How can a nanobody grip a surface where greasy side chains, which favor burial, lie among polar groups that need water or a hydrogen-bond partner? That is the problem at this site on the Peptidase M15C domain-containing protein, formed mainly by a helix and a neighboring strand.

Target: MKLSEKRALFTQLLAQLILWAGTQDRVSVALDQVKRTQAEADANAKSGAGIRNSLHLLGLAGDLILYKDGKYMDKSEDYKFLGDYWKSLHPLCRWGGDFKSRPDGNHFSLEHEGVQ

Starting nanobody: QVQLVESGGGLVQAGGSLRLSCAASGRTDGTYAMGWFRQAPGKEREFVAVVISSGDATDYAHSVKGRFTISRDNAKNTVYLQMNSLKPEDTAVYYCAVANLGSSGSIRVYWGQGTQVTVSS

This is the structural model for those sequences.
């Protein structure tokens, strides 16, 4: 699959997740960033977030901000219902809450060349 | 605010076709995606189809691929669902949905009231 095709697929699946989140009572979401600048990627690499950031640079990852009853949700496990739905959409879908060393429940991506 | 009105539902025999329409009004300038979901009695609302505003890319639930087609008419702010080769398991209330994306990344999802589709055997 070409990178351009994978970017289009990511966008379609993210829209599907966002619309599905709208079916959930008292839930709302916001997009944090889907694609990042080089300056942001460099800063995050110093902090140990570099692998995650390379998919953001390619347009294959996005972060959602979850609110329940207007309350900002900040724990990875709060996002599990979004993560489970995301993973059901495509074999390449990866949810950051599954990451072993640095769980990141707001992270949604397509695996690309072994990176998630 | 975005208001959504579905139409085109009804009773049809298995193998038949229906075309659903969803007219959007109000503030539509931030539309990111439009889609269809459906809900059968006693079941959760499930995804059917989506179209992305940029590039008109589409996707479908596996159960409807090849039978259903989503399209839109930007001049009328309307999205359509052409449903062919209908089966009794397609019986549901069909809901139109729109996701609007604000400049700060905020998202709002709007829903119509739904339109009933009944497919008799």
């Amino acid at each position: 699959m070409k990178l351009s095709e994978k970017r289009a697929l990511f966008t379609q699946l993210l829209a599907q997740l966002i619309l599905w989140a709208g079916t959930q009572d008292r839930v709302s979401v916001a997009l944090d960033q889907v694609k990042r600048t080089q300056a942001e990627a460099d800063a995050n690499a110093k902090s140990g977030a570099g692998i995650r950031n390379s998919l953001h640079l390619l347009g294959l990852a996005g972060d959602l901000i979850l609110y329940k009853d207007g309350k900002y949700m900040d724990k990875s496990e709060d996002y599990k219902f979004l993560g489970d739905y995301w993973k059901s959409l495509h074999p390449l879908c990866r949810w950051g809450g599954d990451f072993k060393s640095r769980p990141d429940g707001n992270h949604f991506s397509l695996e690309h060349e072994g990176v998630q | 605010q975005v208001q959504l009105v579905e139409s085109g539902g009804g009773l049809v025999q298995a193998g038949g076709s229906l075309r659903l329409s969803c007219a959007a009004s109000g503030r539509t300038d931030g539309t990111y995606a439009m889609g269809w979901f459906r809900q059968a009695p006693g079941k959760e609302r499930e995804f059917v189809a989506v179209v992305i505003s940029s590039g008109d890319a589409t996707d479908y639930a596996h159960s409807v691929k090849g039978r259903f087609t989503i399209s839109r008419d930007n001049a009328k702010n309307t999205v359509y669902l052409q449903m062919n080769s209908l089966k009794p398991e397609d019986t549901a209330v069909y809901y139109c949905a729109v996701a609007n994306l604000g400049s700060s990344g905020s998202i709002r999802v709007y829903w119509g009231q739904g339109t009933q589709v009944t497919v008799s055997s």

All structures and binding effects here are computed, and none is measured. Numbering is sequential along each chain rather than by an antibody scheme, and residues are the nanobody's unless marked as the target's. Each variant is made from, and compared with, the parent sequence, meaning the best design so far.

Is the A97→Y variant predicted to improve on the parent sequence?

Prediction: No, a large step backward. A97 in CDR3 just grazes target L19, and with tyrosine there the nanobody has no reliable placement. The ring probably needs more room than this spot beside the helix offers.

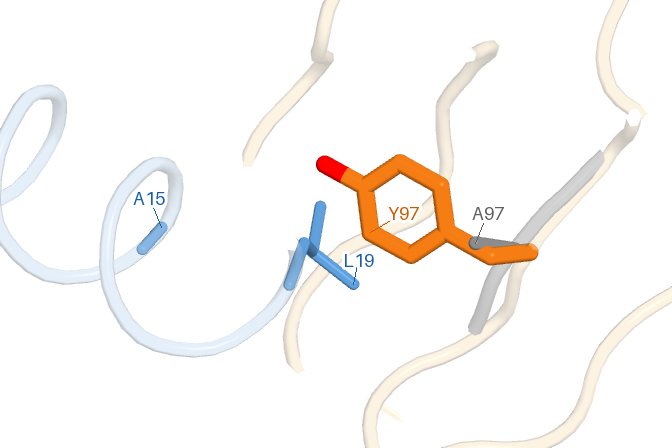
A97→Y is overlaid on the parent's pose near target A15 and L19, with the old side chain gray, the new one orange and target residues blue. Dashes in these pictures mark polar contacts in a single prediction; a bond that most other predictions lack is treated as absent in the text.

Does L101→E leave binding unchanged?

Prediction: Yes, essentially unchanged. L101 in CDR3 rests against target L31, which glutamate only brushes, and I107 loses its packing with target V29 and A30. Position 101 may be exposed enough for a charge to stay in water. The parent sequence keeps leucine.

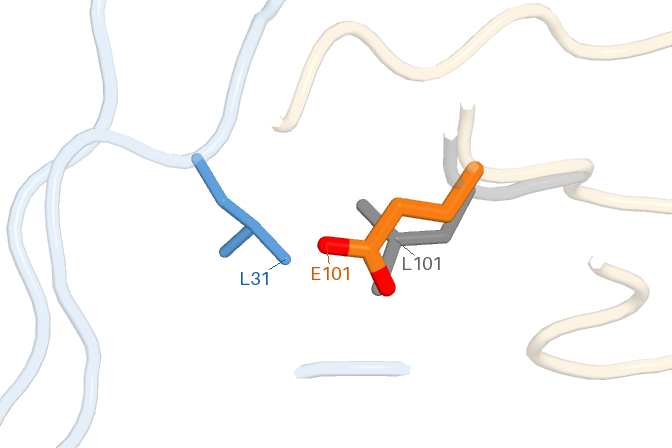
L101→E is shown beside target L31.

Would Y32→D/V50→I be a gain or a loss for binding?

Prediction: A large loss. Y32 in CDR1 lies against target A15 and V50 in CDR2 against target L19, but the variant finds no convincing pose. A carboxylate may be costly to bury, or isoleucine may crowd the helix; the two effects cannot be separated.

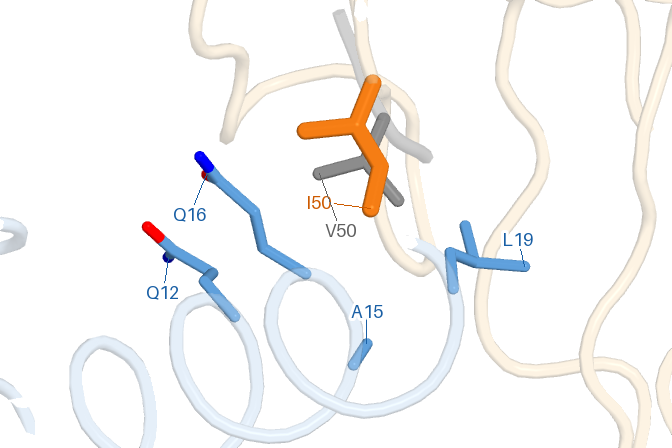
V50→I is shown with target Q12, A15, Q16 and L19.

Is A99→W expected to be an improvement?

Prediction: No, a major step backward. The methyl group of A99 in CDR3 sits against target L19, and with tryptophan the binding arrangement becomes uncertain. Where alanine already reaches the target, an indole is probably too big.

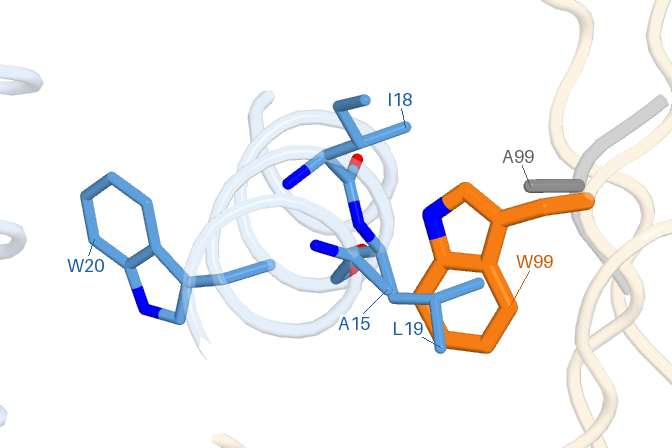
A99→W is overlaid on the parent's pose near target A15, I18, L19 and W20.

Does G105→I/I107→A leave binding as it is?

Prediction: No, binding falls sharply. In CDR3, G105 makes a backbone-to-backbone hydrogen bond with target L31, while I107 nestles among target I18, V29, A30 and L31. No dependable complex emerges for the variant. Alanine may leave that hydrophobic patch uncovered, and replacing glycine may strain the loop.

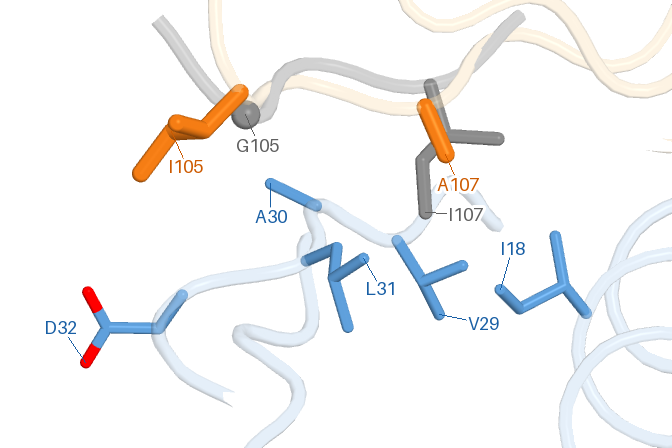
G105→I/I107→A is shown with target I18, V29, A30, L31 and D32.

Would Y32→L be a gain or a loss?

Prediction: A loss. Tyrosine covers target A15, whereas the leucine variant cannot be placed with confidence. Being hydrophobic seems insufficient here, so the flat ring, its hydroxyl or both may matter.

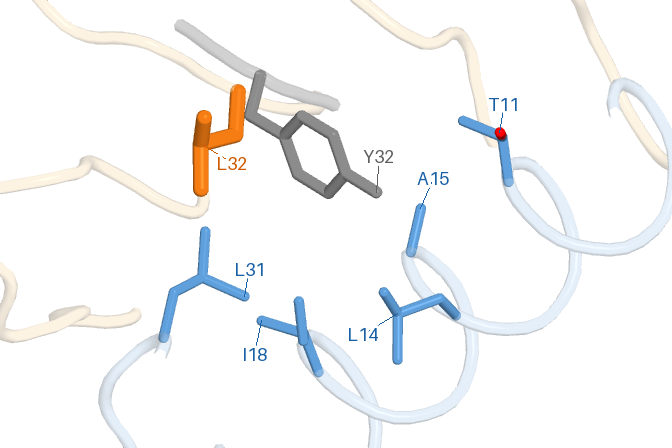
Y32→L is shown with target T11, L14, A15, I18 and L31.

Is S53→V predicted to do better than the parent sequence?

Prediction: Yes, an improvement. Neither serine nor valine at this CDR2 position touches the target consistently, so contacts do not explain the gain. A branched side chain might steady the loop. V53 joins the parent sequence.

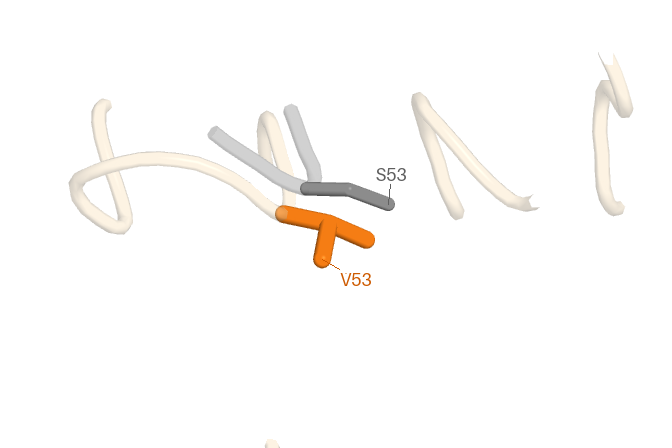
S53→V is shown with no target residue close enough to draw.

Does I52→V/S104→G leave binding unchanged?

Prediction: No, binding rises greatly. V52 in CDR2 meets target T11 and Q12 as isoleucine does, with one carbon fewer. In CDR3, S104 has no lasting contact, while G104 skims target L31 and Q33. Meanwhile, I107 loses its packing with target L31, and framework W111 its hydrogen bond to the backbone of target G22. Smaller residues may let the loops settle more comfortably, though neither mutation can be credited alone. Both are carried forward.

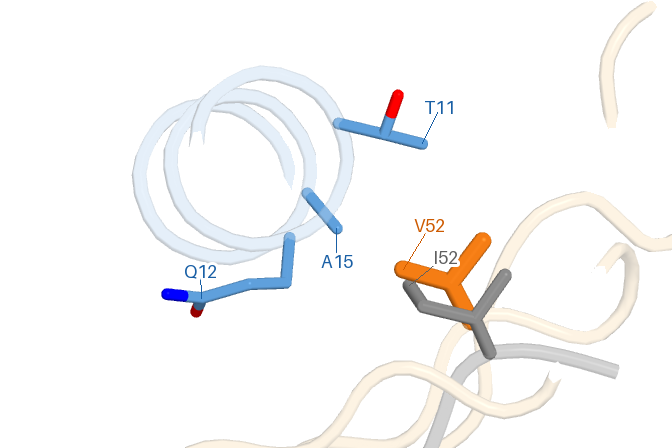
I52→V is shown with target T11, Q12 and A15.

Would A57→L/L101→E be a gain or a loss for binding?

Prediction: Neither one. In CDR2, A57 contacts target Q12, while leucine reaches target A8 and T11 instead. E101 again only brushes target L31. Elsewhere, V50 takes over from A99 against target L19, I107 gains a backbone hydrogen bond with target V29 and packing with target L31, and Y32 loses its hydrogen bond and packing with target T11. These exchanges appear to cancel, and the parent sequence stands.

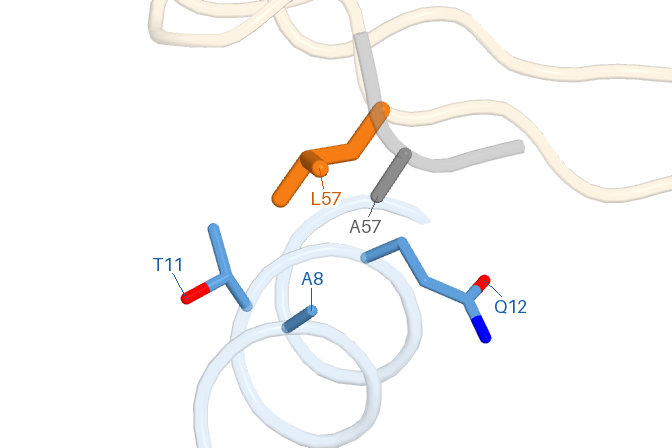
A57→L is shown with target A8, T11 and Q12.

Is S106→L expected to improve on the parent sequence?

Prediction: No, roughly equal. S106 in CDR3 lightly touches target A30, and leucine adds only a glancing contact with target V29. V50 and I107 gain interactions, but Y32 loses its hydrogen bonds to the backbone of target T11 and A15. The extra hydrophobic surface seems to find little to cover, and serine stays.

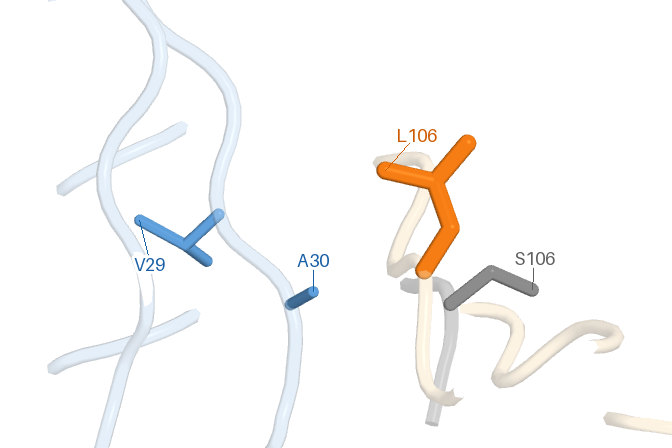
S106→L is shown beside target V29 and A30.

Does G35→A/G104→H leave binding the same?

Prediction: No, binding goes up. Position 35 in CDR1 grazes target L19 before and after, while H104 keeps a faint contact with target L31 and drops the one with target Q33. These contacts do not account for the gain. Alanine might fill a small gap or stiffen the backbone, but its share is unknown. Both mutations enter the parent sequence.

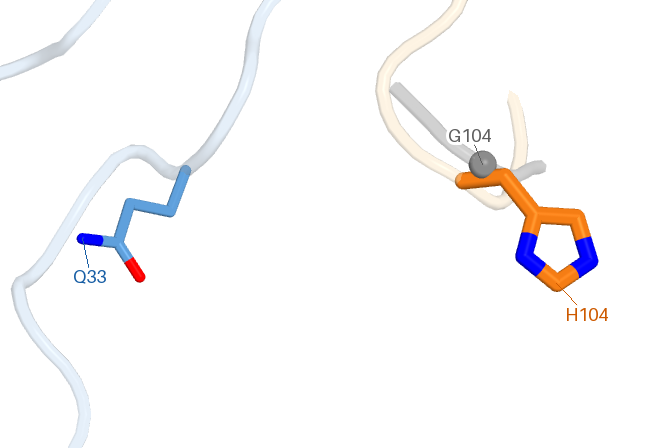
G104→H is shown near target Q33.

Would A97→K/S106→D be a gain or a loss?

Prediction: A heavy loss. A97 and S106 lie just within reach of target L19 and A30, respectively, and the variant has no well-defined pose. Both mutations put charge near nonpolar side chains, and lysine, like tyrosine, may be too large for position 97.

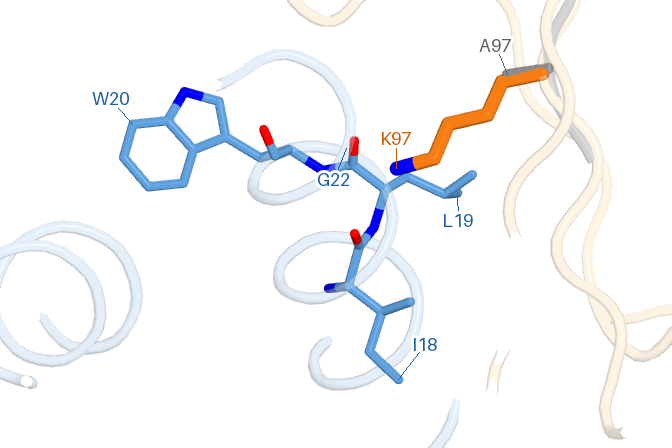
A97→K is overlaid on the parent's pose near target I18, L19, W20 and G22.

Is A35→P/I107→L predicted to be an improvement?

Prediction: No, a long step backward. A35 borders target L19 and I107 fits against target I18, V29 and A30, but the variant's placement is unresolved. Proline may disrupt the nanobody strand it sits in, or leucine's different branching may fit the patch poorly.

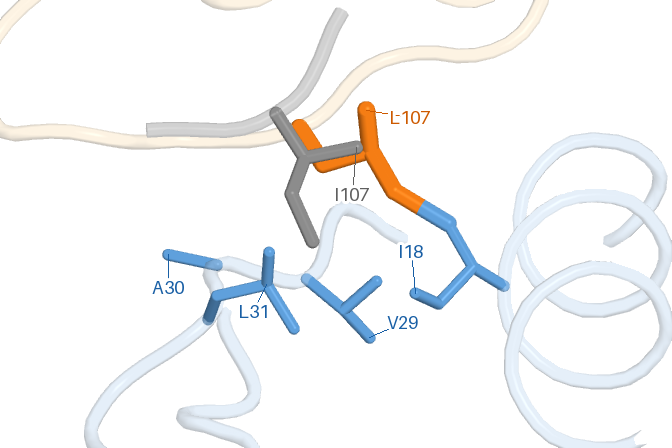
I107→L is shown with target I18, V29, A30 and L31.

Does V98→P leave binding unchanged?

Prediction: No, binding drops steeply. V98 has only marginal contact with target L19, yet proline leaves no trustworthy pose. The likely cause is internal, since proline removes a backbone hydrogen-bond donor and restricts the chain at the base of CDR3.

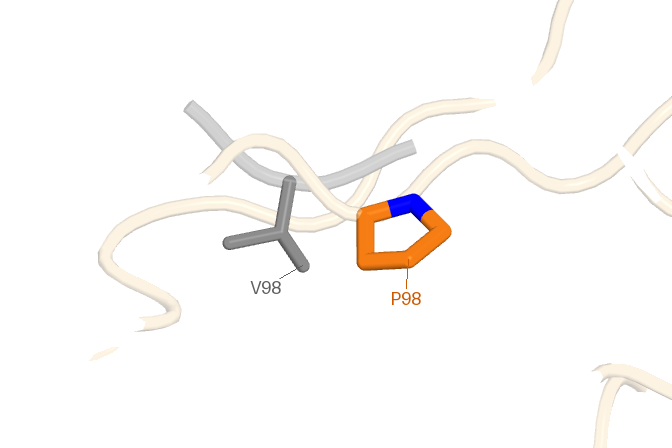
V98→P is shown with no target residue near enough to draw.

Would V52→P be a gain or a loss for binding?

Prediction: A large loss. Valine leans on target T11 and Q12, whereas the proline variant settles into no clear orientation. Isoleucine and valine both suit an extended backbone, which proline may bend out of shape.

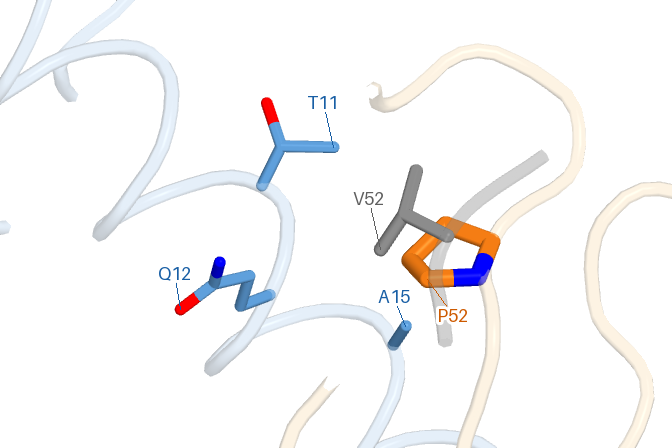
V52→P is shown with target T11, Q12 and A15.

Is D59→E/A97→Y expected to surpass the parent sequence?

Prediction: No, a big step backward. D59 in CDR2 hydrogen-bonds to target Q12 and Q16, and A97 grazes target L19. The variant yields no credible complex. The longer glutamate could misalign those bonds, but A97→Y is already very damaging alone in the starting design, so the effect of D59→E remains open.

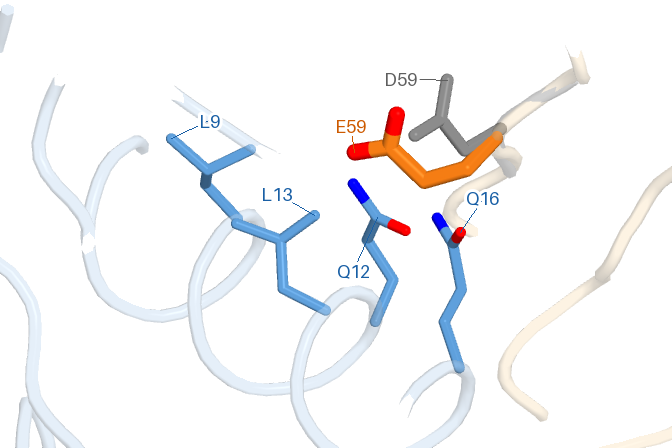
D59→E is overlaid on the parent's pose near target L9, Q12, L13 and Q16.

Which design comes out best overall?

It carries G35→A/I52→V/S53→V/S104→H, has a confidently modelled interface, and is predicted to bind far better than the starting nanobody.

Final nanobody: QVQLVESGGGLVQAGGSLRLSCAASGRTDGTYAMAWFRQAPGKEREFVAVVVVSGDATDYAHSVKGRFTISRDNAKNTVYLQMNSLKPEDTAVYYCAVANLGSHGSIRVYWGQGTQVTVSS

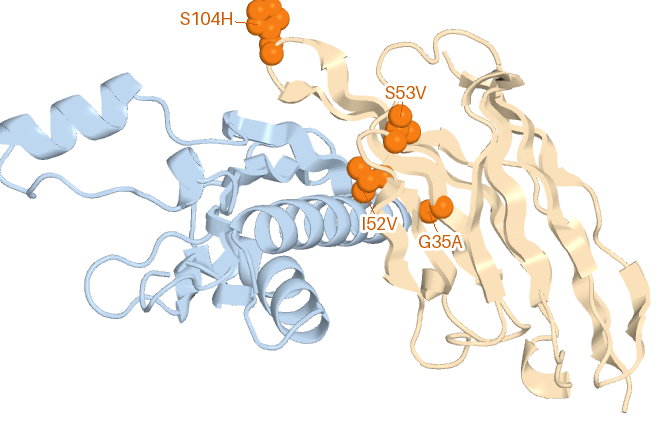
The final complex shows the target in pale blue and the nanobody in pale orange, with side chains that differ from the start as orange spheres.

What does this target want from a binder?

The predictions favor a close-fitting, largely nonpolar cover for the helix. Framework F37 lies over target L19, W20 and T23, F47 and V50 meet target Q16, and V109 and W111 gather around target G22. I107 spans helix and strand at target I18, V29 and A30. Hydrogen bonds complete the fit: Y32 to the backbone of target T11 and A15, D59 to target Q12 and Q16, G105 to the backbone of target L31, and W111 to that of target G22.

They also favor tyrosine at 32, small residues at 35, 97 and 99 around target L19, valine at 52 and 53, and histidine at 104, although the gains involving 35, 52 and 104 come only from paired mutations. Glutamate at 101 and leucine at 57 or 106 appear tolerated, without benefit. The predictions argue against bulk at 97 or 99 and proline at 52 or 98. Less certainly, because the mutations come in pairs, they also discourage proline at 35 and replacing G105 or I107.